# Side-chain replacements in a nanobody directed at a DUF4351 domain

The surface covered by the starting nanobody was largely helical, with adjoining loops, and mixed hydrophobic side chains with arginines and acidic residues. It belonged to a DUF4351 domain-containing protein from Betaproteobacteria. All structures and effects on binding described here were computed, and none was measured in a laboratory.

Target sequence: MNHAKKGMQQGMQQGEALALQKLLVRRFGALPASAVERIANARAELLEVWLDRVLDAATLEEVFFDARH

Starting nanobody sequence: QVQLQESGGGLVQAGGSLRLSCAVSGSISRIDNTDWYRQAPGKQRELVASLLGSSTTLYADSVKGRFTITRDNAKNTVYLQMNSLKPEDTAVYYCHAEVAPPGDIFAVDQYWGQGTQVTVSS

Computed backbone of the complex, before any changes:
């Protein structure tokens, strides 16, 4: 894996994490510290799943978890 | 306190199949993300498969179409079904999981299993 591709993947992850955090705060208010940390460290593919949910979820938990489990 | 225990490795002929299991035990609320890694002698550990959340799967190109990762949340167990095995699949396979502790639904901790040997003979 070359360094340019790795750097771009890290930049995409960081951009997606920031975007998700902003949307979650707008929808649900201040986030627990553990949620912020989870977002910051999540893989980009998982952030994309959560981003797909953020506008339709009724609660913060429903963004991170499919069902109530 | 949380432990991951792999099983199901062994010796198999090329073209054969094995199913690896990884049982998660200890005080947990849920398993969020799971991975299988492998390490052949003299090589770096490499990601083989991931199951992220409930349904998002990722596979290394070298195993795509041959390996399938699944999870049984009722049993807290992760599986790797390995079909059409090749000698190049010979490695120690490690389970890795991100597991939520009781008491904070957003927190996750990472854990590794001890590994299980898979040997594919030609």
């Amino acid at each position: 894996m070359n360094h340019a591709k790795k750097g771009m993947q890290q930049g995409m992850q960081q951009g997606e994490a920031l975007a998700l955090q902003k949307l979650l705060v707008r929808r649900f208010g201040a986030l627990p510290a553990s949620a912020v940390e989870r977002i910051a460290n999540a893989r980009a593919e998982l952030l994309e799943v959560w981003l797909d949910r953020v506008l339709d979820a009724a609660t913060l938990e429903e963004v991170f978890f499919d069902a109530r489990h | 306190q949380v432990q991951l225990q792999e099983s199901g490795g062994g010796l198999v002929q090329a073209g054969g199949s094995l199913r690896l299991s990884c049982a998660v035990s200890g005080s947990i609320s849920r398993i969020d993300n799971t991975d299988w890694y492998r390490q052949a002698p003299g090589k770096q550990r490499e990601l083989v498969a991931s199951l992220l959340g409930s349904s998002t799967t990722l596979y290394a190109d070298s195993v795509k179409g041959r390996f399938t990762i699944t999870r049984d949340n009722a049993k807290n167990t992760v599986y790797l079904q390995m079909n059409s095995l090749k000698p190049e699949d010979t490695a120690v396979y490690y389970c890795h999981a991100e597991v939520a502790p009781p008491g904070d639904i957003f927190a996750v901790d990472q854990y590794w299993g001890q590994g299980t040997q898979v040997t594919v003979s030609s």

Residues are numbered sequentially along each chain, without an antibody numbering scheme. Every replacement was made in the binder, and each design was compared with the parent sequence, meaning the best one found up to that point.

## 1. D35W and T56M

With D35W in CDR1 and T56M in CDR2, predicted affinity fell. Binder Asp35 had formed a salt bridge with the target's Arg43, while Thr56 had only grazed target Val49. The new complex could not be modelled reliably. Losing the charge pair was a plausible cause, but the two replacements could not be separated.

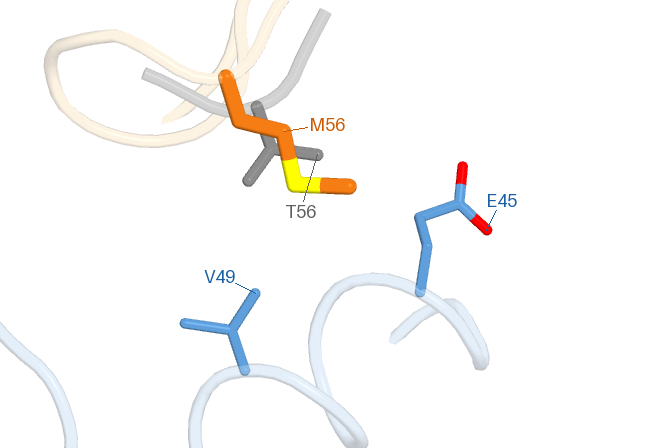
T56M near target Glu45 and Val49, with the old side chain in gray, the new one in orange and target residues in blue. These views use one predicted model apiece and draw its polar contacts as dashes; the text goes by what most predictions agree on, which may be fewer bonds.

## 2. S55G

The CDR2 replacement S55G was expected to reduce affinity. Binder Ser55 had made no lasting contact with the target, and the glycine design had no dependable pose, so contacts offered no explanation.

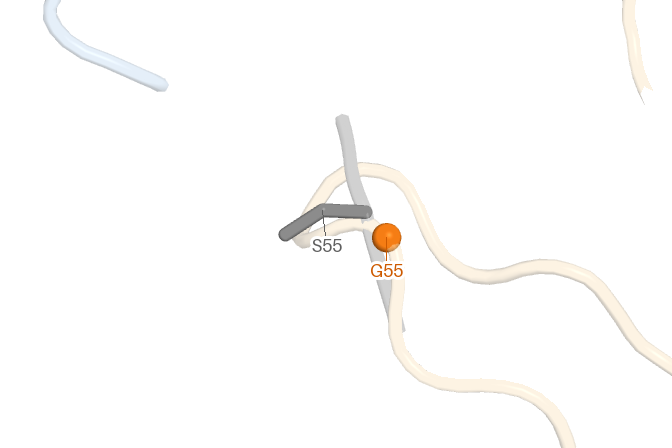
S55G, with no target residue near enough to be drawn.

## 3. D32Y

D32Y, in CDR1, made the modelled interaction much stronger. Binder Asp32 had lain against the target's Arg38 and formed a salt bridge with it. Tyrosine kept the packing and also reached target Trp50, Phe64 and Phe65, suggesting that this aromatic patch suited a ring better than a short carboxylate. Binder Glu98 now paired with Arg38, and binder Arg30 gained a salt bridge to target Glu61. This design became the parent sequence.

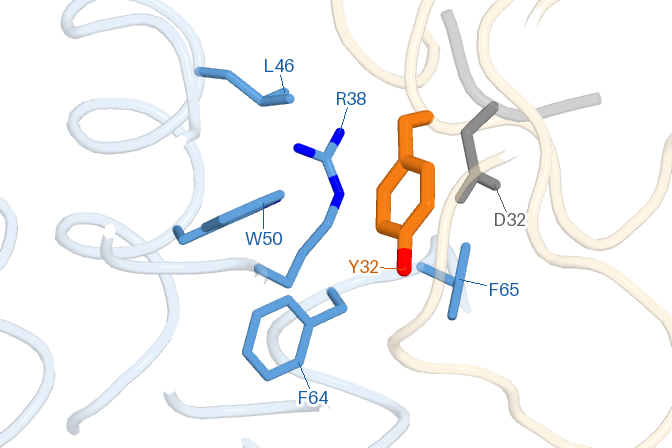
D32Y among target Arg38, Leu46, Trp50, Phe64 and Phe65.

## 4. T56F

Computed binding went down sharply with T56F. In the parent sequence, binder Thr56 rested against the target's Val49, but with phenylalanine the docking became uncertain. The site may have been unable to accommodate a large, wholly nonpolar side chain.

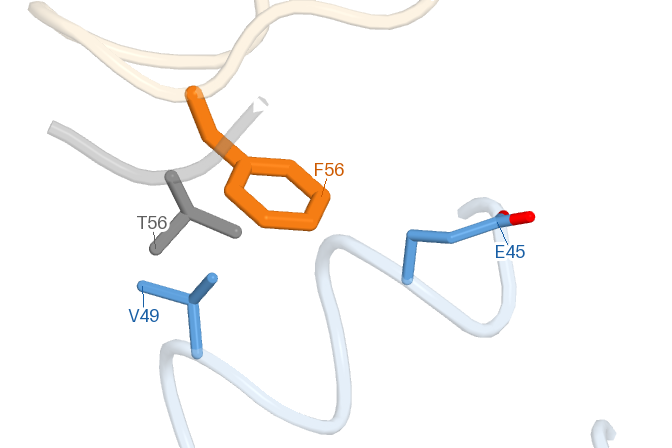
T56F beside target Glu45 and Val49.

## 5. V99I

The predicted effect of V99I, in CDR3, was positive. Neither valine nor isoleucine touched the target consistently. Elsewhere, binder Arg30 gained a hydrogen bond to the backbone of target Asp66 and packed against target Arg68, while binder Phe106 met target Glu61. The extra carbon may have acted indirectly by adjusting the loops. Ile99 was carried forward alongside Tyr32.

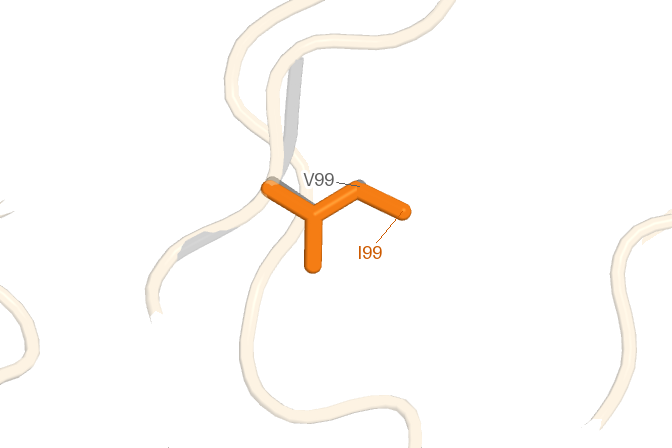
V99I, with no target residue within drawing range.

## 6. S54F and T56V

Combining S54F and T56V in CDR2 weakened the modelled interaction. Binder Ser54 had been hydrogen-bonded to the target's Asp66; phenylalanine packed against that residue and bonded to it through the backbone. Val56, like threonine, lay against target Val49. Binder Ile105 gained contact with target Phe65, but the contacts that had arrived with V99I disappeared. This design alone could not show which replacement was responsible.

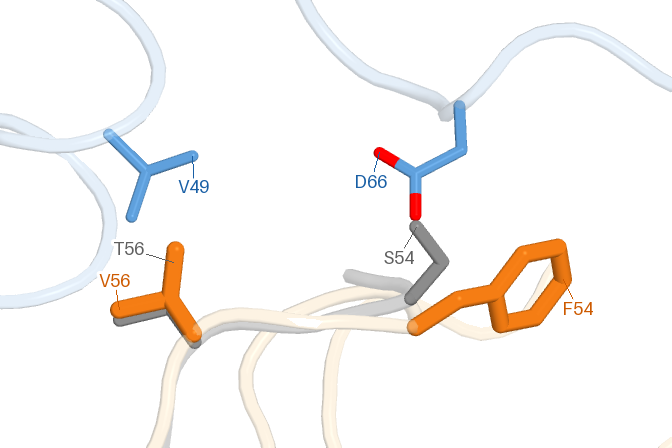
S54F and T56V with target Val49 and Asp66.

## 7. S55G

When S55G was made in the parent sequence carrying Tyr32 and Ile99, predicted affinity fell again. Neither serine nor glycine engaged the target. Binder Leu47 gained contact with target Arg43, but binder Arg30 lost its hold on target Asp66 and Arg68. Glycine allows more backbone conformations, so a change in CDR2 shape was one possible cause.

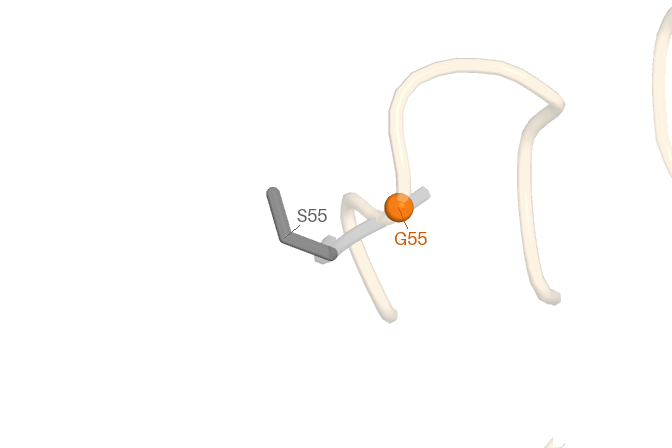
S55G, without any target residue close enough to show.

## 8. T56V

On its own, T56V had a strongly negative predicted effect. Binder Thr56 had packed against the target's Val49, whereas valine only brushed Val49 and Glu45. Binder Leu52 traded its contacts with those residues for target Arg43, and binder Arg30 lost its bond to target Asp66. Because valine resembles threonine in shape, the hydroxyl may have helped to position CDR2. The milder loss in design 6 hinted that Phe54 had partly compensated.

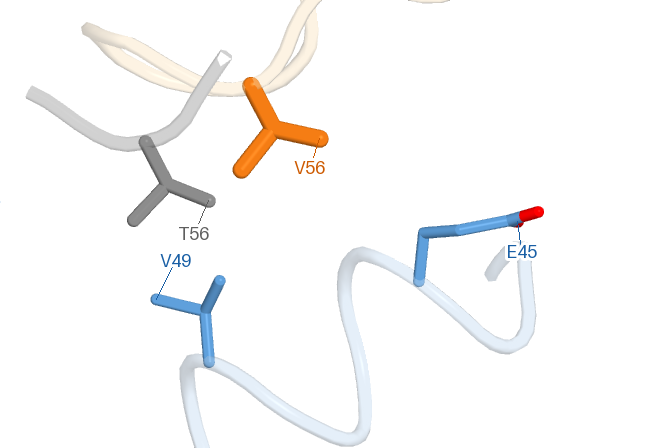
T56V next to target Glu45 and Val49.

## 9. S29G

Computed binding went down with S29G in CDR1. Position 29 had no persistent target contact before or after, but the interface shifted. Binder Arg30 and Asp104 lost hydrogen bonds to target Asp66 and Ser34, respectively, and binder Phe106 exchanged target Pro32 for Arg38. Binder Ile105 gained contact with target Phe65. Greater loop flexibility may have caused this rearrangement.

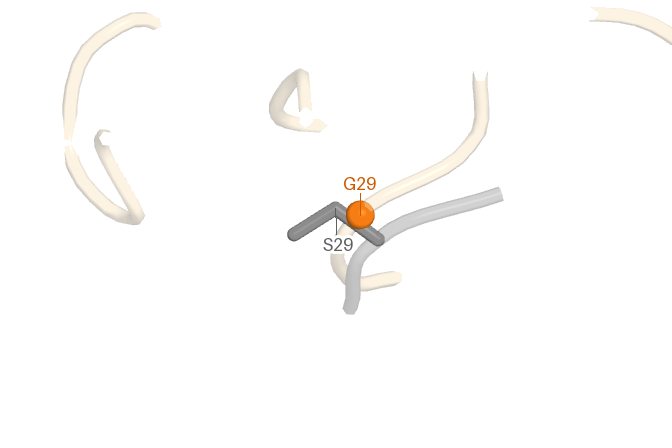
S29G, with no target residue nearby to draw.

## 10. S54F and S55G

Together, S54F and S55G were expected to enhance affinity. In place of serine's hydrogen bond to the target's Asp66, binder Phe54 packed broadly against target Val49, Arg53, Val63, Phe64, Phe65 and Asp66. Position 55 still made no steady contact, and binder Arg30 moved away from the like-charged target Arg68.

Glycine alone had been unfavorable, and the ring in design 6 had reached only Asp66. Gly55 may therefore have let the loop seat the ring in this largely hydrophobic site, although S54F was never tested singly. Both replacements entered the parent sequence.

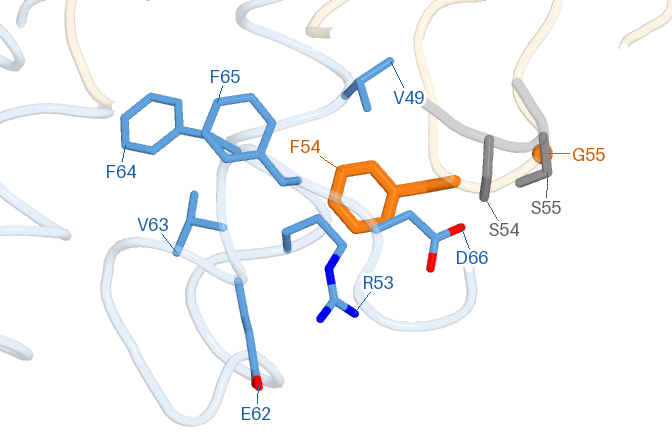
S54F and S55G, with the old binder laid onto the new pose, beside target Val49, Arg53 and Glu62 to Asp66.

## 11. D104G

Predicted affinity fell steeply with D104G in CDR3. Binder Asp104 had been hydrogen-bonded to the target's Ser34, and glycine made no stable contact, although binder Ala100 now touched target Phe65. Loss of the polar anchor, a looser loop, or both could have accounted for the result.

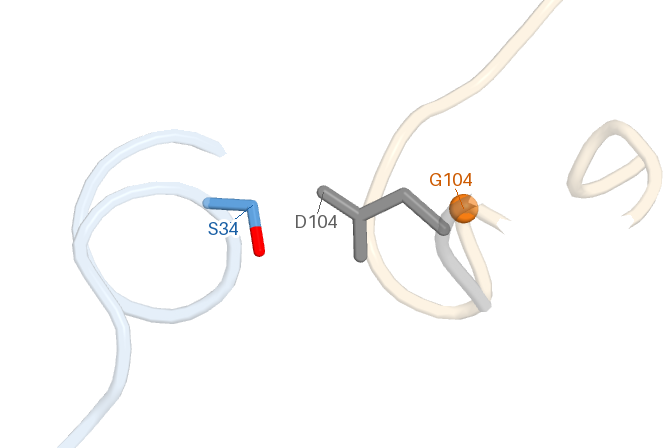
D104G near target Ser34.

## 12. F54S and D104N

The modelled interaction became much weaker with F54S and D104N. Binder Ser54 retained only target Arg53 from the ring's broad site, while Asn104 preserved the hydrogen bond to target Ser34. Binder Gly53 gained a backbone bond with target Asp66, but binder Leu52 and Phe106 lost target Glu45 and Glu61, respectively. The missing ring was the more visible change, yet removing the charge at position 104 could also have mattered.

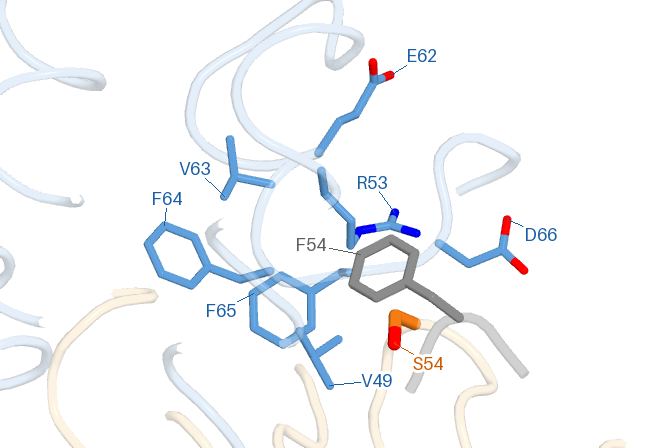
F54S with target Val49, Arg53 and Glu62 to Asp66.

## 13. R30G

R30G, in CDR1, was expected to reduce affinity. Binder Arg30 had formed a salt bridge with the target's Glu61 and lain against Phe65, whereas glycine scarcely reached Phe65. Arginine probably suited this spot because it combined a positive tip with a long stem able to cover a ring.

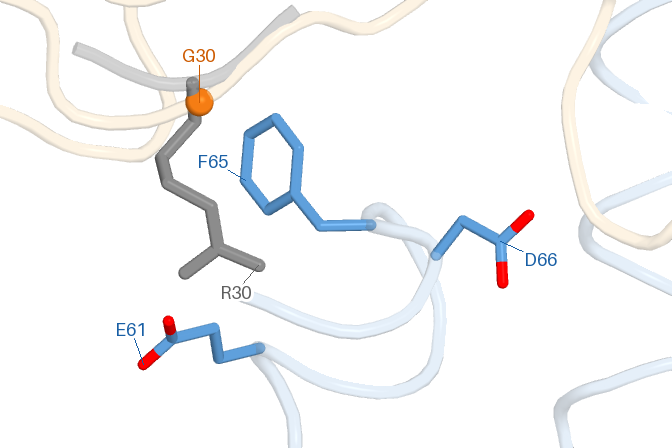
R30G beside target Glu61, Phe65 and Asp66.

## 14. F54D and F106M

F54D with F106M sent computed binding far down. Binder Phe54 had occupied the site around target Val49 and Phe64, and Phe106, in CDR3, had packed against target Pro32, Ser34, Ala35, Leu60, Glu61 and Phe64. Without both rings, no trustworthy pose emerged. A carboxylate seemed ill suited to the first site, and flexible methionine may have filled the second poorly, but neither was tested separately.

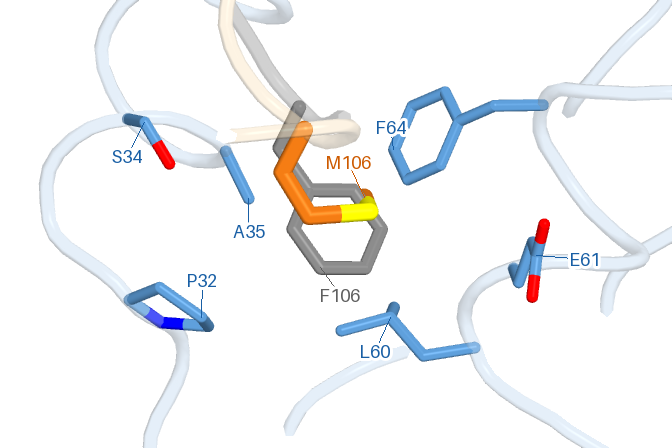
F106M among target Pro32, Ser34, Ala35, Leu60, Glu61 and Phe64.

## 15. Y32R

For Y32R, the predicted effect was large and negative. Binder Arg32 kept contact with the target's Phe65 but lost Arg38, Trp50 and Phe64. New contacts from binder Phe54 and Ile105, to target Asp66 and Phe65 respectively, did not compensate. As with the original aspartate, a charged residue apparently covered this patch less well than tyrosine, and Arg38 may also have repelled the arginine.

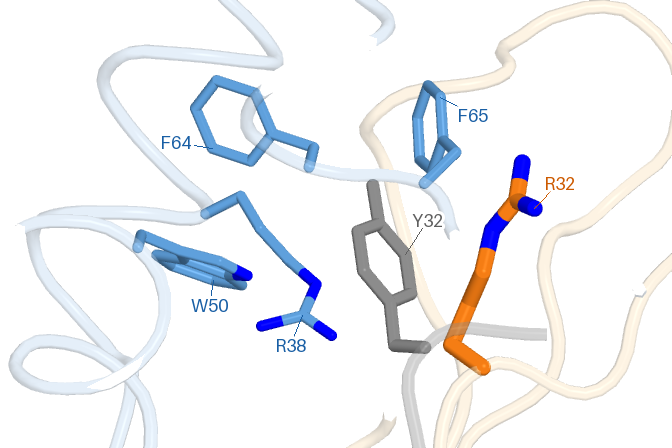
Y32R with target Arg38, Trp50, Phe64 and Phe65.

## 16. I31Y and D35T

The CDR1 pair I31Y and D35T was expected to reduce affinity greatly. Binder Ile31 had only skimmed the target's Phe65; tyrosine packed against Phe65 and Glu61 and hydrogen-bonded to the latter. However, Thr35 gave up the salt bridge to target Arg43, and binder Tyr32 lost target Arg38, Trp50 and Phe64. The new contacts apparently came at the expense of more valuable ones, though either replacement could have displaced the loop.

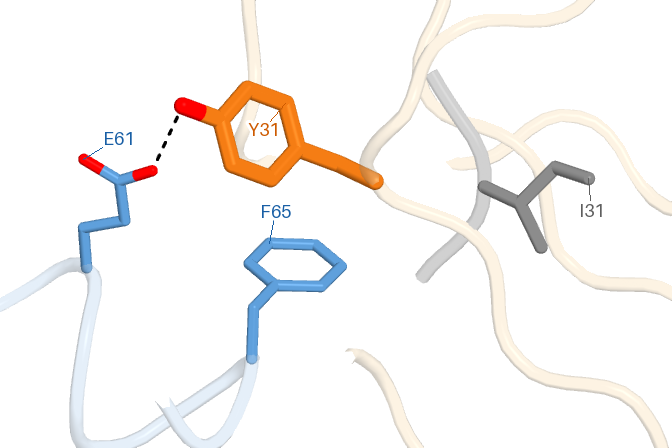
I31Y near target Glu61 and Phe65, with the old binder superposed on the new pose.

## 17. L58D

Predicted affinity was essentially unchanged by L58D in CDR2. Binder Leu58 had packed against the target's Glu45, and aspartate put a like charge beside it. Meanwhile, binder Tyr37 gained a hydrogen bond to target Arg43. Either these effects balanced or the position contributed little. The parent sequence was retained.

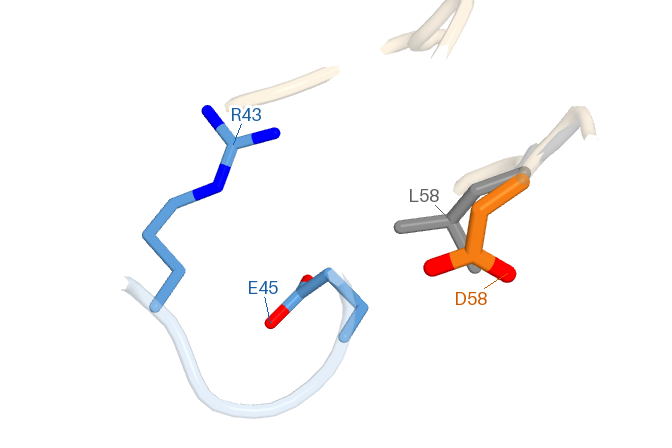
L58D with target Arg43 and Glu45.

## 18. F54W

F54W left computed binding about level. Tryptophan covered the same target residues as phenylalanine and added a backbone hydrogen bond to target Asp66, while binder Asn73 bonded to the backbone of target Arg68. The site seemed to accept either ring without rewarding the larger one, and Phe54 stayed.

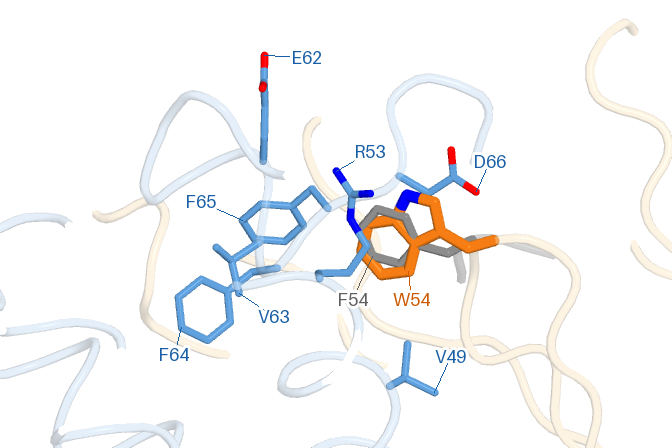
F54W against target Val49, Arg53 and Glu62 to Asp66.

## 19. I31L and F106Y

The predicted effect of I31L with F106Y was neutral. Binder Leu31, like isoleucine, made only glancing contact with the target's Phe65. Tyr106 preserved the packing of phenylalanine and added a hydrogen bond to the backbone of target Glu61. That bond may merely have repaid the cost of removing water from the hydroxyl. Neither replacement was kept.

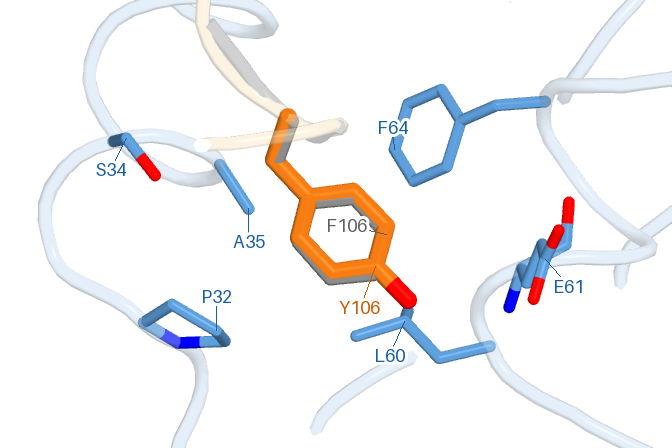
F106Y with target Pro32, Ser34, Ala35, Leu60, Glu61 and Phe64.

## What the predictions favored at this surface

Design 10 was the best overall, carrying D32Y, V99I, S54F and S55G. Its predicted affinity was far above that of the starting nanobody, and its interface was modelled with confidence.

Final nanobody sequence: QVQLQESGGGLVQAGGSLRLSCAVSGSISRIYNTDWYRQAPGKQRELVASLLGFGTTLYADSVKGRFTITRDNAKNTVYLQMNSLKPEDTAVYYCHAEIAPPGDIFAVDQYWGQGTQVTVSS

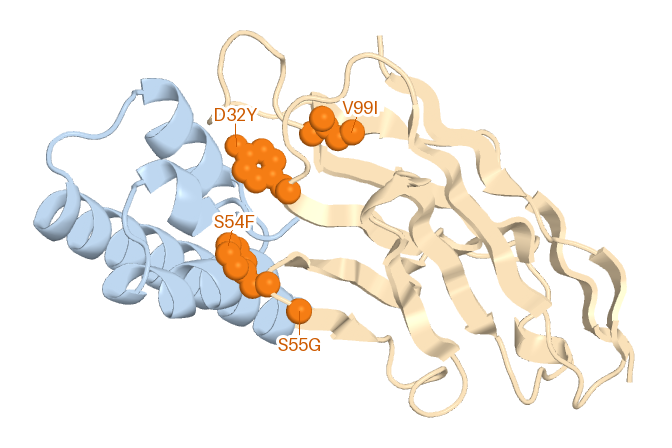
The final complex, with the target in pale blue, the binder in pale orange and side chains that differ from the start as orange spheres.

The predictions favored aromatic residues at binder positions 32, 54 and 106, all converging on the target's Phe64. Tyr32 also covered target Arg38, Trp50 and Phe65. Position 54 accepted phenylalanine or tryptophan against target Val49, Arg53 and Val63 to Asp66, with the broad fit seen only beside Gly55. Position 106 accommodated phenylalanine or tyrosine near target Pro32 and Leu60.

Around these rings, the models favored binder Arg30 opposite target Glu61, Asp104 at target Ser34 and Thr56 against target Val49. Binder Asp35 and Glu98 paired with target Arg43 and Arg38, respectively, although their individual value was never isolated. Ile99 appeared to help indirectly, and position 58 tolerated leucine or aspartate.

The predictions argued against a charged residue at binder position 32, purely hydrophobic substitutes for Thr56, and glycine at positions 29, 30 or 104. They also disfavored Gly55 without the neighboring ring, and every combination tried that removed Asp35 or the aromatic residue at position 54.